Side-chain replacements in a nanobody designed against bacterial MutS

The target is a sequence from the bacterial DNA mismatch repair protein MutS, possibly a single domain of it. The site joins an extended strand to a helix that carries both charged and nonpolar side chains, with loops at the margins. All structures and outcomes described here come from a structure prediction model and remain untested by experiment.

Target sequence: MSDKRDTRDGSATHESAGDEPVQIPINGELDLHTFLPRETARVIDAYIDACLERDIRTVRIIHGKGTGALRETVHAHLRKHPCVESFRLGDETSGGWGATLARLKKV

Starting nanobody: QLQLVESGGGLVQAGGSLRLSCTASGSYDNIGWFRQGPGKEREFVAYIYSVSGGIYYADSVKGRFTISRDNAKNTLYLQMNSLKSEDTAVYYCAADKFPGGWLTIVWGKGTRVTVSS

Structure prediction before any mutation:
């Protein structure tokens, strides 16, 4: 007898629809450590759009040093993004190799 | 608080067409579609960006899928033509909001599309 499954499936579906929103301050700094790898491109695109709306044209994207896989994913995406003018790895004053600085085109 | 409700999924034969809908309960800035096929990671399909401009499609769907919206109904559409078995997936609506200096990212629960050969 499965005395809990049916009611919990309905409740779980309803509760998962209310996932806590991910809120990121639009201040020119994006920390990718809290996002799933498959969400990285979407989050970057959303953040760039949000920054452009506020006339913020320099974005620091924190991806970490690790194996470099996330960094390369970020760089590949920035390279093809129509609103990114240029980008470079950070230096000691801008987060080092754990961050990428992207300059956005004026809109 | 923003909620996205997808509809229009179902079973369709290869070569056929299907139109998905996503109704938003409030305002948003960017909106689009993602999908997740069996045993695969969720992938980008099509998206509308309000500030950077433009409509973007994944290479795998260009020429076959069309994203559009009806602002009066606050509804996003995905017209899917020339469907293939590899289009089988759960399709998710996703939206971005920029309220008060904060980026909020919201996902729908998805609608299943099955393309039979």
């Amino acid at each position: 007898m499965s005395d809990k499954r049916d009611t919990r499936d309905g409740s779980a579906t309803h509760e998962s629809a209310g996932d806590e929103p991910v809120q990121i301050p639009i201040n020119g700094e994006l920390d990718l450590h809290t996002f799933l790898p498959r969400e990285t491109a979407r989050v970057i695109d959303a953040y760039i759009d949000a920054c452009l709306e506020r006339d913020i044209r320099t974005v620091r994207i924190i991806h970490g040093k690790g194996t470099g896989a996330l960094r390369e994913t970020v760089h590949a995406h920035l390279r093809k993004h129509p609103c990114v003018e240029s980008f470079r790895l950070g230096d000691e004053t801008s987060g080092g190799w754990g961050a990428t600085l992207a300059r956005l085109k004026k809109v | 608080q923003l909620q996205l409700v997808e509809s229009g999924g179902g079973l369709v034969q290869a070569g056929g067409s299907l139109r998905l809908s996503c109704t938003a309960s409030g305002s948003y800035d960017n909106i689009g579609w993602f999908r997740q096929g069996p045993g695969k990671e969720r992938e980008f399909v099509a998206y509308i960006y309000s500030v950077s401009g433009g409509i973007y499609y994944a290479d795998s769907v260009k020429g076959r899928f069309t994203i559009s919206r009806d602002n009066a109904k606050n509804t996003l559409y995905l017209q899917m033509n020339s469907l293939k078995s590899e289009d089988t997936a759960v399709y998710y609506c996703a939206a971005d909001k920029f309220p008060g200096g904060w980026l909020t990212i919201v996902w729908g629960k998805g609608t299943r599309v099955t393309v039979s050969s």

Residues are numbered sequentially along each chain, not by an antibody scheme. The target strand runs from Val22 to Pro25, and the helical part of the site from Arg38 to Arg54. Each variant is made from and compared with the working design, the best so far.

1. The first variant changes binder Asp96 to Tyr and Phe98 to His. Asp96 forms a salt bridge with target Arg42 and touches Ala46, while Phe98 rests against target Asp49, Ala50 and Glu53. With both replacements applied, binding is predicted to be reduced. The model cannot place the nanobody reliably, and either lost charge pairing or poorer packing could be responsible.

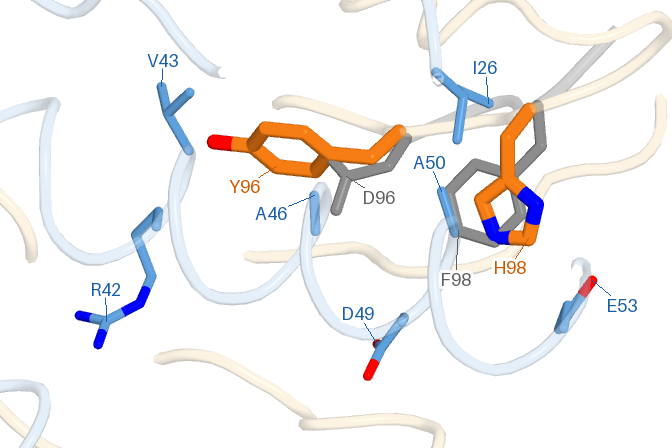
Binder Asp96 to Tyr and Phe98 to His, with old side chains gray, new ones orange, and target residues including Arg42 and Ala50 blue. Dashes in these pictures mark polar contacts in a single prediction; the text goes by what most predictions agree on, which may be fewer bonds.

2. Binder Leu103 changes to Asp and Thr104 to Asn. Leu103 shares a backbone hydrogen bond with target Ile24 and nestles among Ile24, Ile26, Ala46 and Tyr47; Thr104 only grazes the strand. The pair is a large predicted loss for binding. No dependable complex emerges, plausibly because burying a carboxylate among nonpolar residues is costly, although Asn104 may contribute.

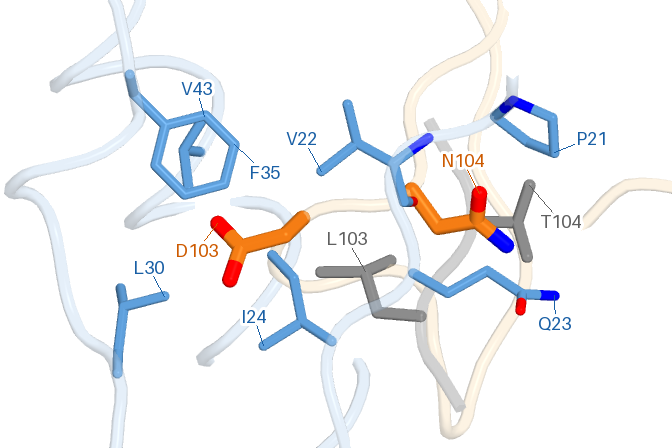
Binder Leu103 to Asp and Thr104 to Asn, near target Gln23 and Ile24.

3. Binder Gly101 changes to Asp and Trp102 to Ile. The glycine backbone bonds to that of target Ile26, and the tryptophan covers target Gln23, Ile24 and Pro25. Per the model, the pair probably boosts affinity greatly, and this becomes the working design. Asp101 keeps the backbone bond, and Ile102 meets Gln23 and Pro25. Binder Gly100 gains a backbone hydrogen bond to target Arg54, and binder Glu41 reaches target Arg38. A β-branched isoleucine may favor strand pairing, but neither replacement can be credited alone.

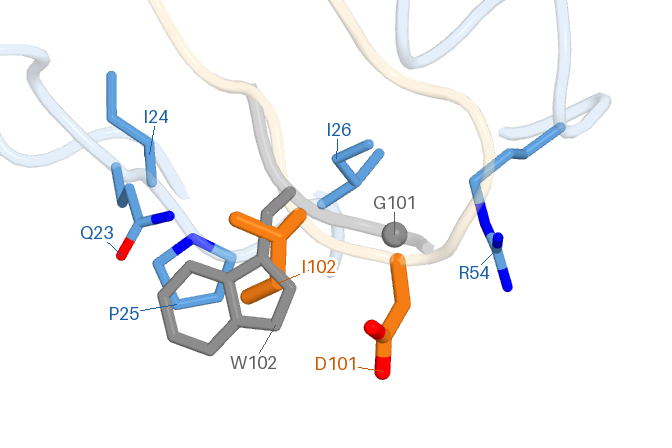
Binder Gly101 to Asp and Trp102 to Ile, near target Gln23, Pro25 and Ile26.

4. Binder Ile105, which pairs with the backbone of target Val22 and touches Arg42 and Val43, changes to Met. Predicted binding is enhanced, and the replacement is carried forward. Methionine retains these contacts and adds packing against target Val22 and Ala46. Its longer, flexible chain seems to fill the space between strand and helix better, although binder Tyr47 and Tyr49 lose interactions with target Arg42 and Asp45, respectively.

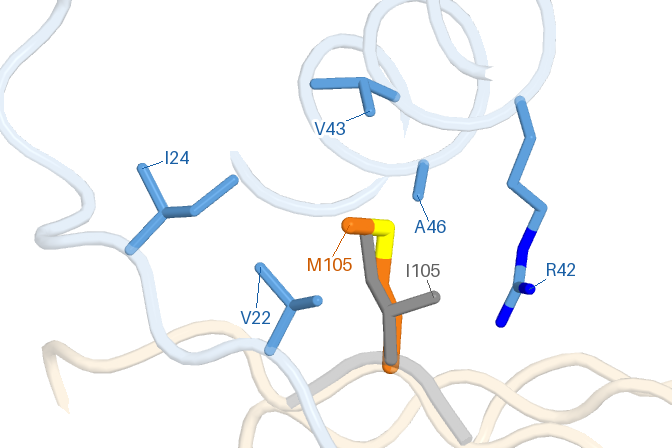
Binder Ile105 to Met, near target Val22, Val43 and Ala46.

5. Binder Ser50 changes to Ile and Asp101 to Tyr. The serine brushes target Asp49, and the aspartate pairs with the backbone of target Ile26. The computed result is a large loss for binding. Ile50 remains marginal, while Tyr101 keeps the backbone bond and adds packing against target Ile26 and Arg54. Binder Asp29 approaches the like-charged target Glu53, but the contacts do not clearly explain the decline.

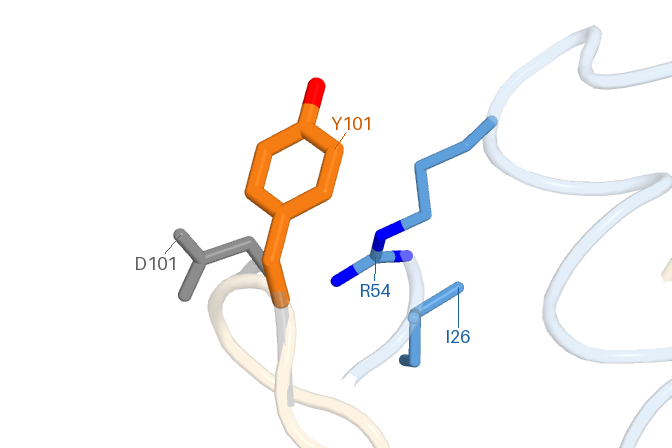
Binder Asp101 to Tyr, near target Ile26 and Arg54.

6. Binder Tyr49, which lies against target Asp49, changes to Gly. Per the model, this probably lowers affinity. Glycine hardly reaches the aspartate, suggesting that the ring supplies useful packing against the helix.

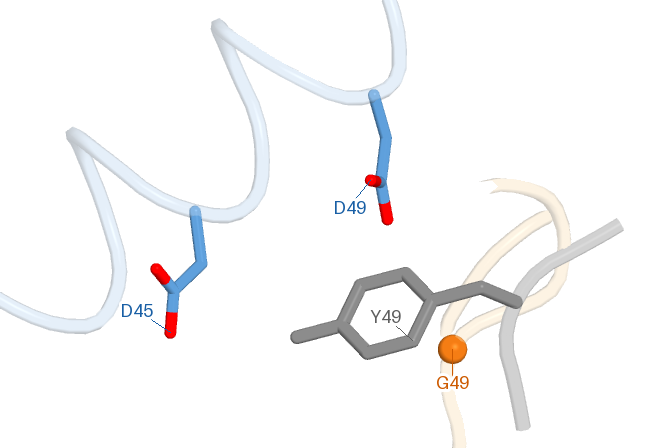
Binder Tyr49 to Gly, near target Asp45 and Asp49.

7. Binder Leu103, now touching target Ile24, Ile26, Ala46, Tyr47 and Ala50, changes to Val. With this replacement applied, binding is expected to be sharply reduced. The nanobody shifts, and although the backbone bond to Ile24 survives, valine packs against only Ile26 and Tyr47 of the target. It appears too short to fill this hydrophobic pocket.

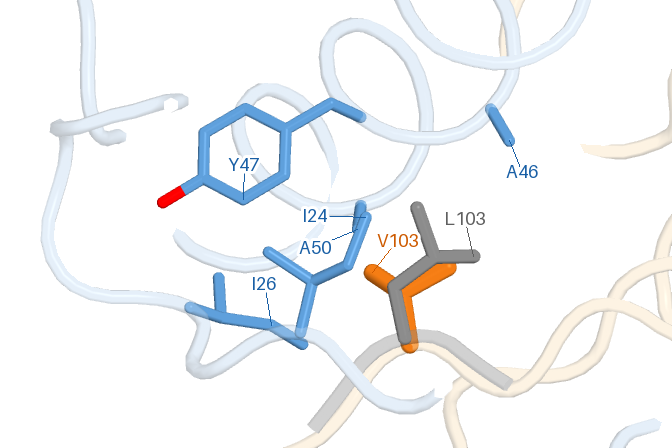
Binder Leu103 to Val, near target Ile24, Ile26 and Tyr47.

8. Binder Asp96, the salt-bridge partner of target Arg42, changes to Tyr, this time alone. The replacement is a large predicted loss for binding. The binding geometry becomes uncertain, probably because a bulky neutral ring cannot substitute for a compact carboxylate beside the arginine.

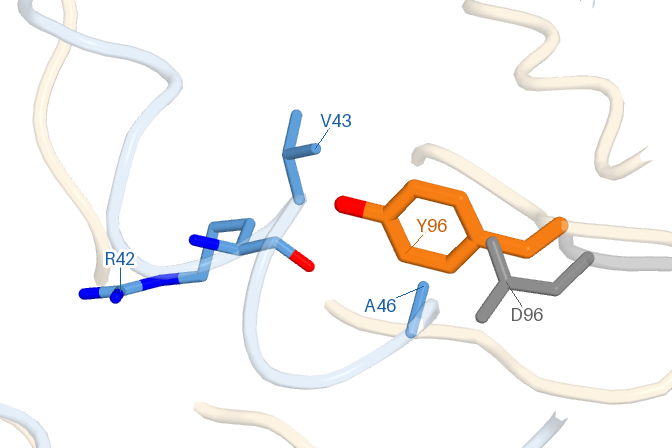
Binder Asp96 to Tyr, near target Arg42, Val43 and Ala46.

9. Binder Thr104, which now rests on target Gln23, changes to Ala. According to the model, this probably lowers affinity greatly. No reliable arrangement is found. Threonine may matter both for its contact and for its preference for an extended backbone.

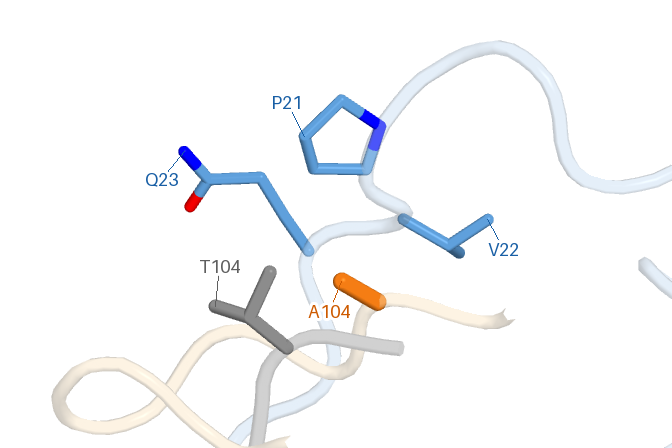
Binder Thr104 to Ala, near target Pro21, Val22 and Gln23.

10. Binder Phe98 changes to Met and Gly100 to Ile. The ring covers target Asp49, Ala50 and Glu53, and the glycine backbone bonds to target Arg54. With both applied, predicted binding is much reduced. The complex is poorly defined, which could reflect the missing flat ring, a loop that needs glycine's flexibility, or both.

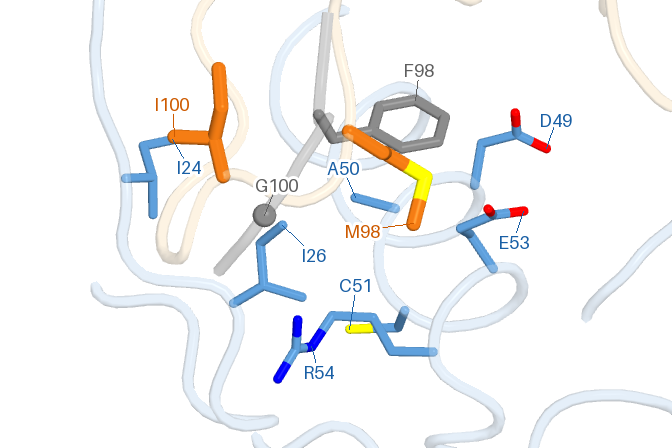
Binder Phe98 to Met and Gly100 to Ile, near target Ala50, Glu53 and Arg54.

11. Binder Asn30, hydrogen-bonded to target Asp49, changes to Asp. This is a predicted gain for binding and joins the working design. Asp30 sits against Asp49 despite their like charges, and binder Asp29 nears target Glu53. Meanwhile, binder Tyr49 gains packing and a hydrogen bond with target Asp45. That may outweigh the repulsion, since the contacts at position 30 do not themselves explain the gain.

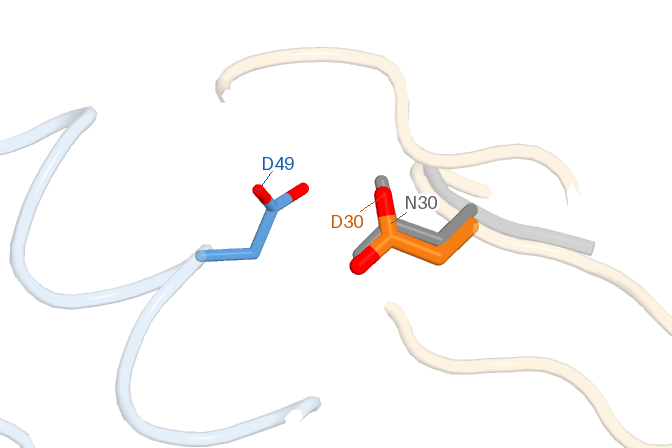
Binder Asn30 to Asp, beside target Asp49.

12. Binder Asp30, adjoining target Asp49, changes to Lys, and binder Leu103, in the hydrophobic pocket, changes to Met. Per the model, affinity probably falls steeply. Lys30 forms a salt bridge with Asp49, and Met103 retains leucine's partners. However, binder Tyr49 and Ser50 lose their hydrogen bonds to target Asp45 and Asp49, and the binder's own Arg42 approaches the like-charged target Arg38. These changes may cost more than the bridge provides, though neither replacement is isolated.

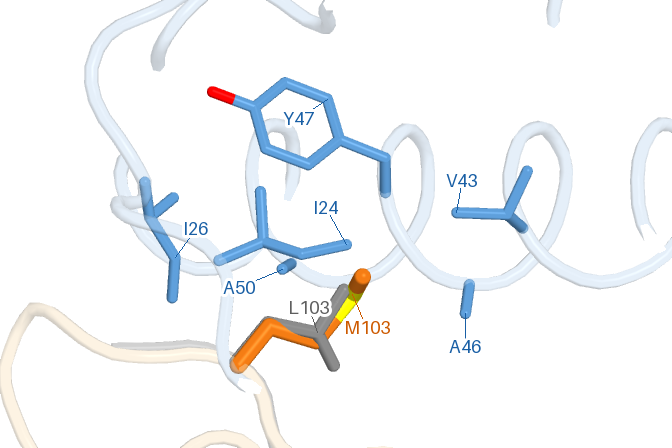
Binder Leu103 to Met, near target Ile24, Ala46 and Tyr47.

13. Binder Val106, whose backbone bonds to target Arg42, changes to Trp. With this applied, modelled binding is reduced. Tryptophan keeps the bond and reaches target Pro21, but binder Trp107 loses contact with target Gly18. The added bulk may displace its neighbor.

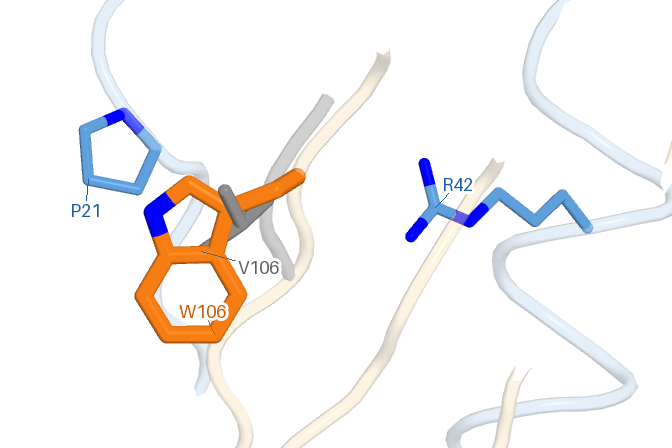
Binder Val106 to Trp, near target Pro21 and Arg42.

14. Binder Phe98, lying on the target helix, changes to Asp, and binder Asp101, backbone-paired with target Ile26, changes to Glu. Together they are a large computed loss for binding. The nanobody has no trustworthy placement. Exchanging a ring for a negative charge near target Asp49 and Glu53 is a likely cause, though Glu101 may share responsibility.

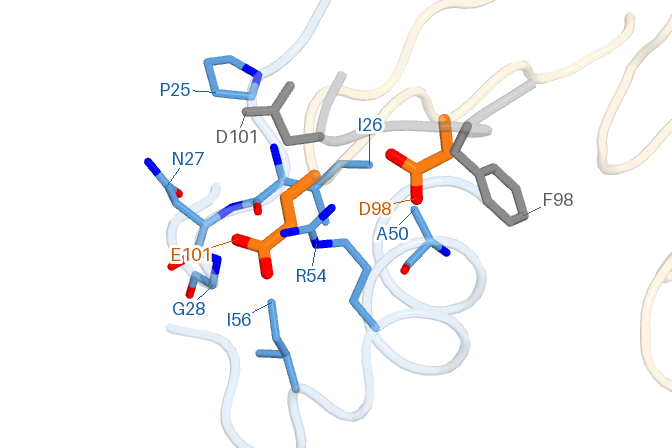
Binder Phe98 to Asp and Asp101 to Glu, near target Ile26, Ala50 and Arg54.

15. Binder Met105, in contact with target Val22, Arg42, Val43 and Ala46, changes to Asp. The model indicates that this probably lowers affinity severely. It yields no convincing complex, suggesting that the position needs nonpolar packing despite the nearby arginine.

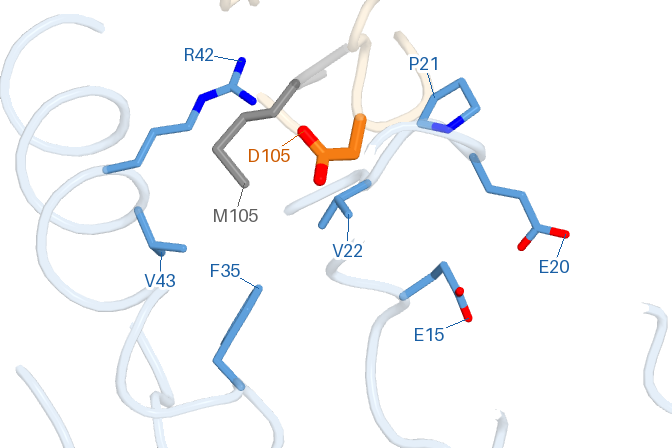
Binder Met105 to Asp, near target Val22, Arg42 and Val43.

16. Binder Asp30 changes to Ser and Thr104 to Glu. The aspartate adjoins target Asp49, while the threonine touches and now hydrogen-bonds to target Gln23. With both applied, binding is predicted to be greatly reduced. Ser30 bonds to Asp49, but binder Ser52 loses its bonds to that residue, and Glu104 keeps only packing with Gln23. The disrupted hydrogen bonding may explain the result, through either replacement.

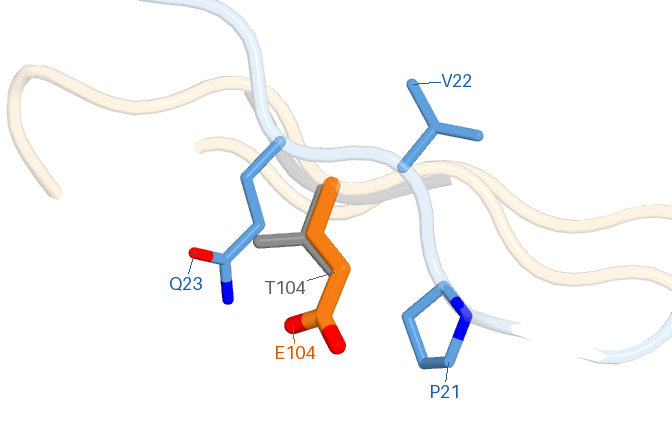
Binder Thr104 to Glu, near target Pro21, Val22 and Gln23.

17. Binder Asp96, which pairs with target Arg42 and touches Ala46, changes to Arg. This is a large predicted loss for binding. The model settles on no clear orientation, presumably because charge reversal turns the salt bridge into a repulsion.

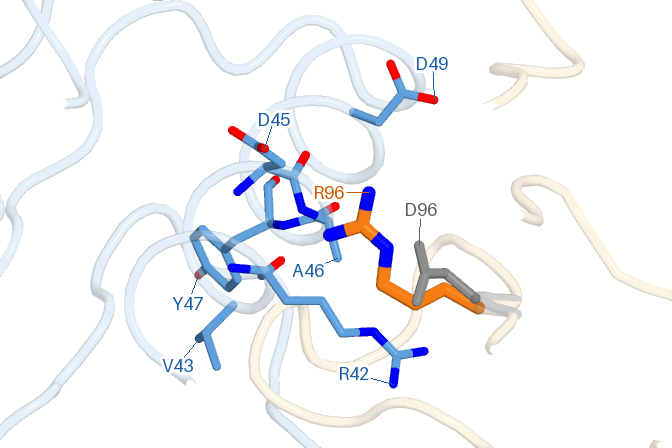
Binder Asp96 to Arg, near target Arg42 and Ala46.

The best design overall is variant 11, which is predicted to bind far better than the starting nanobody. It carries Asn30 to Asp, Gly101 to Asp, Trp102 to Ile and Ile105 to Met.

Final nanobody: QLQLVESGGGLVQAGGSLRLSCTASGSYDDIGWFRQGPGKEREFVAYIYSVSGGIYYADSVKGRFTISRDNAKNTLYLQMNSLKSEDTAVYYCAADKFPGDILTMVWGKGTRVTVSS

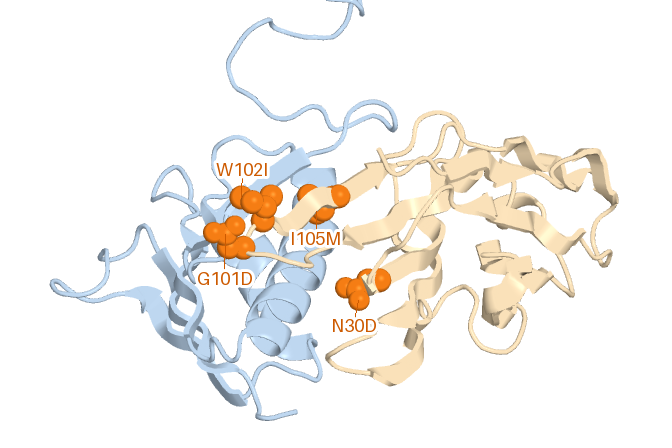
The final complex, with the target pale blue, the binder pale orange and side chains that differ from the start as orange spheres.

The predictions favor a binder whose residues 101, 103 and 105 pair through their backbones with target Ile26, Ile24 and Val22. Between strand and helix, they favor well-fitted hydrophobic side chains, leucine at binder position 103 and methionine at 105. Threonine suits position 104, against target Gln23, while Asp101 and Ile102 are supported only as a pair.

Along the helix, the preferred binder offers Asp96 to target Arg42, retains the aromatic rings of its Tyr49 and Phe98, and hydrogen-bonds to target Asp49 through residues 50 to 52. The case for Phe98 rests on double replacements alone. Aspartate is favored at binder position 30, a reminder that charge matching by itself can mislead. The predictions argue against removing the acid at 96, placing acids at 103 or 105, shortening the side chains at 49, 103 or 104, and adding tryptophan's bulk at 106.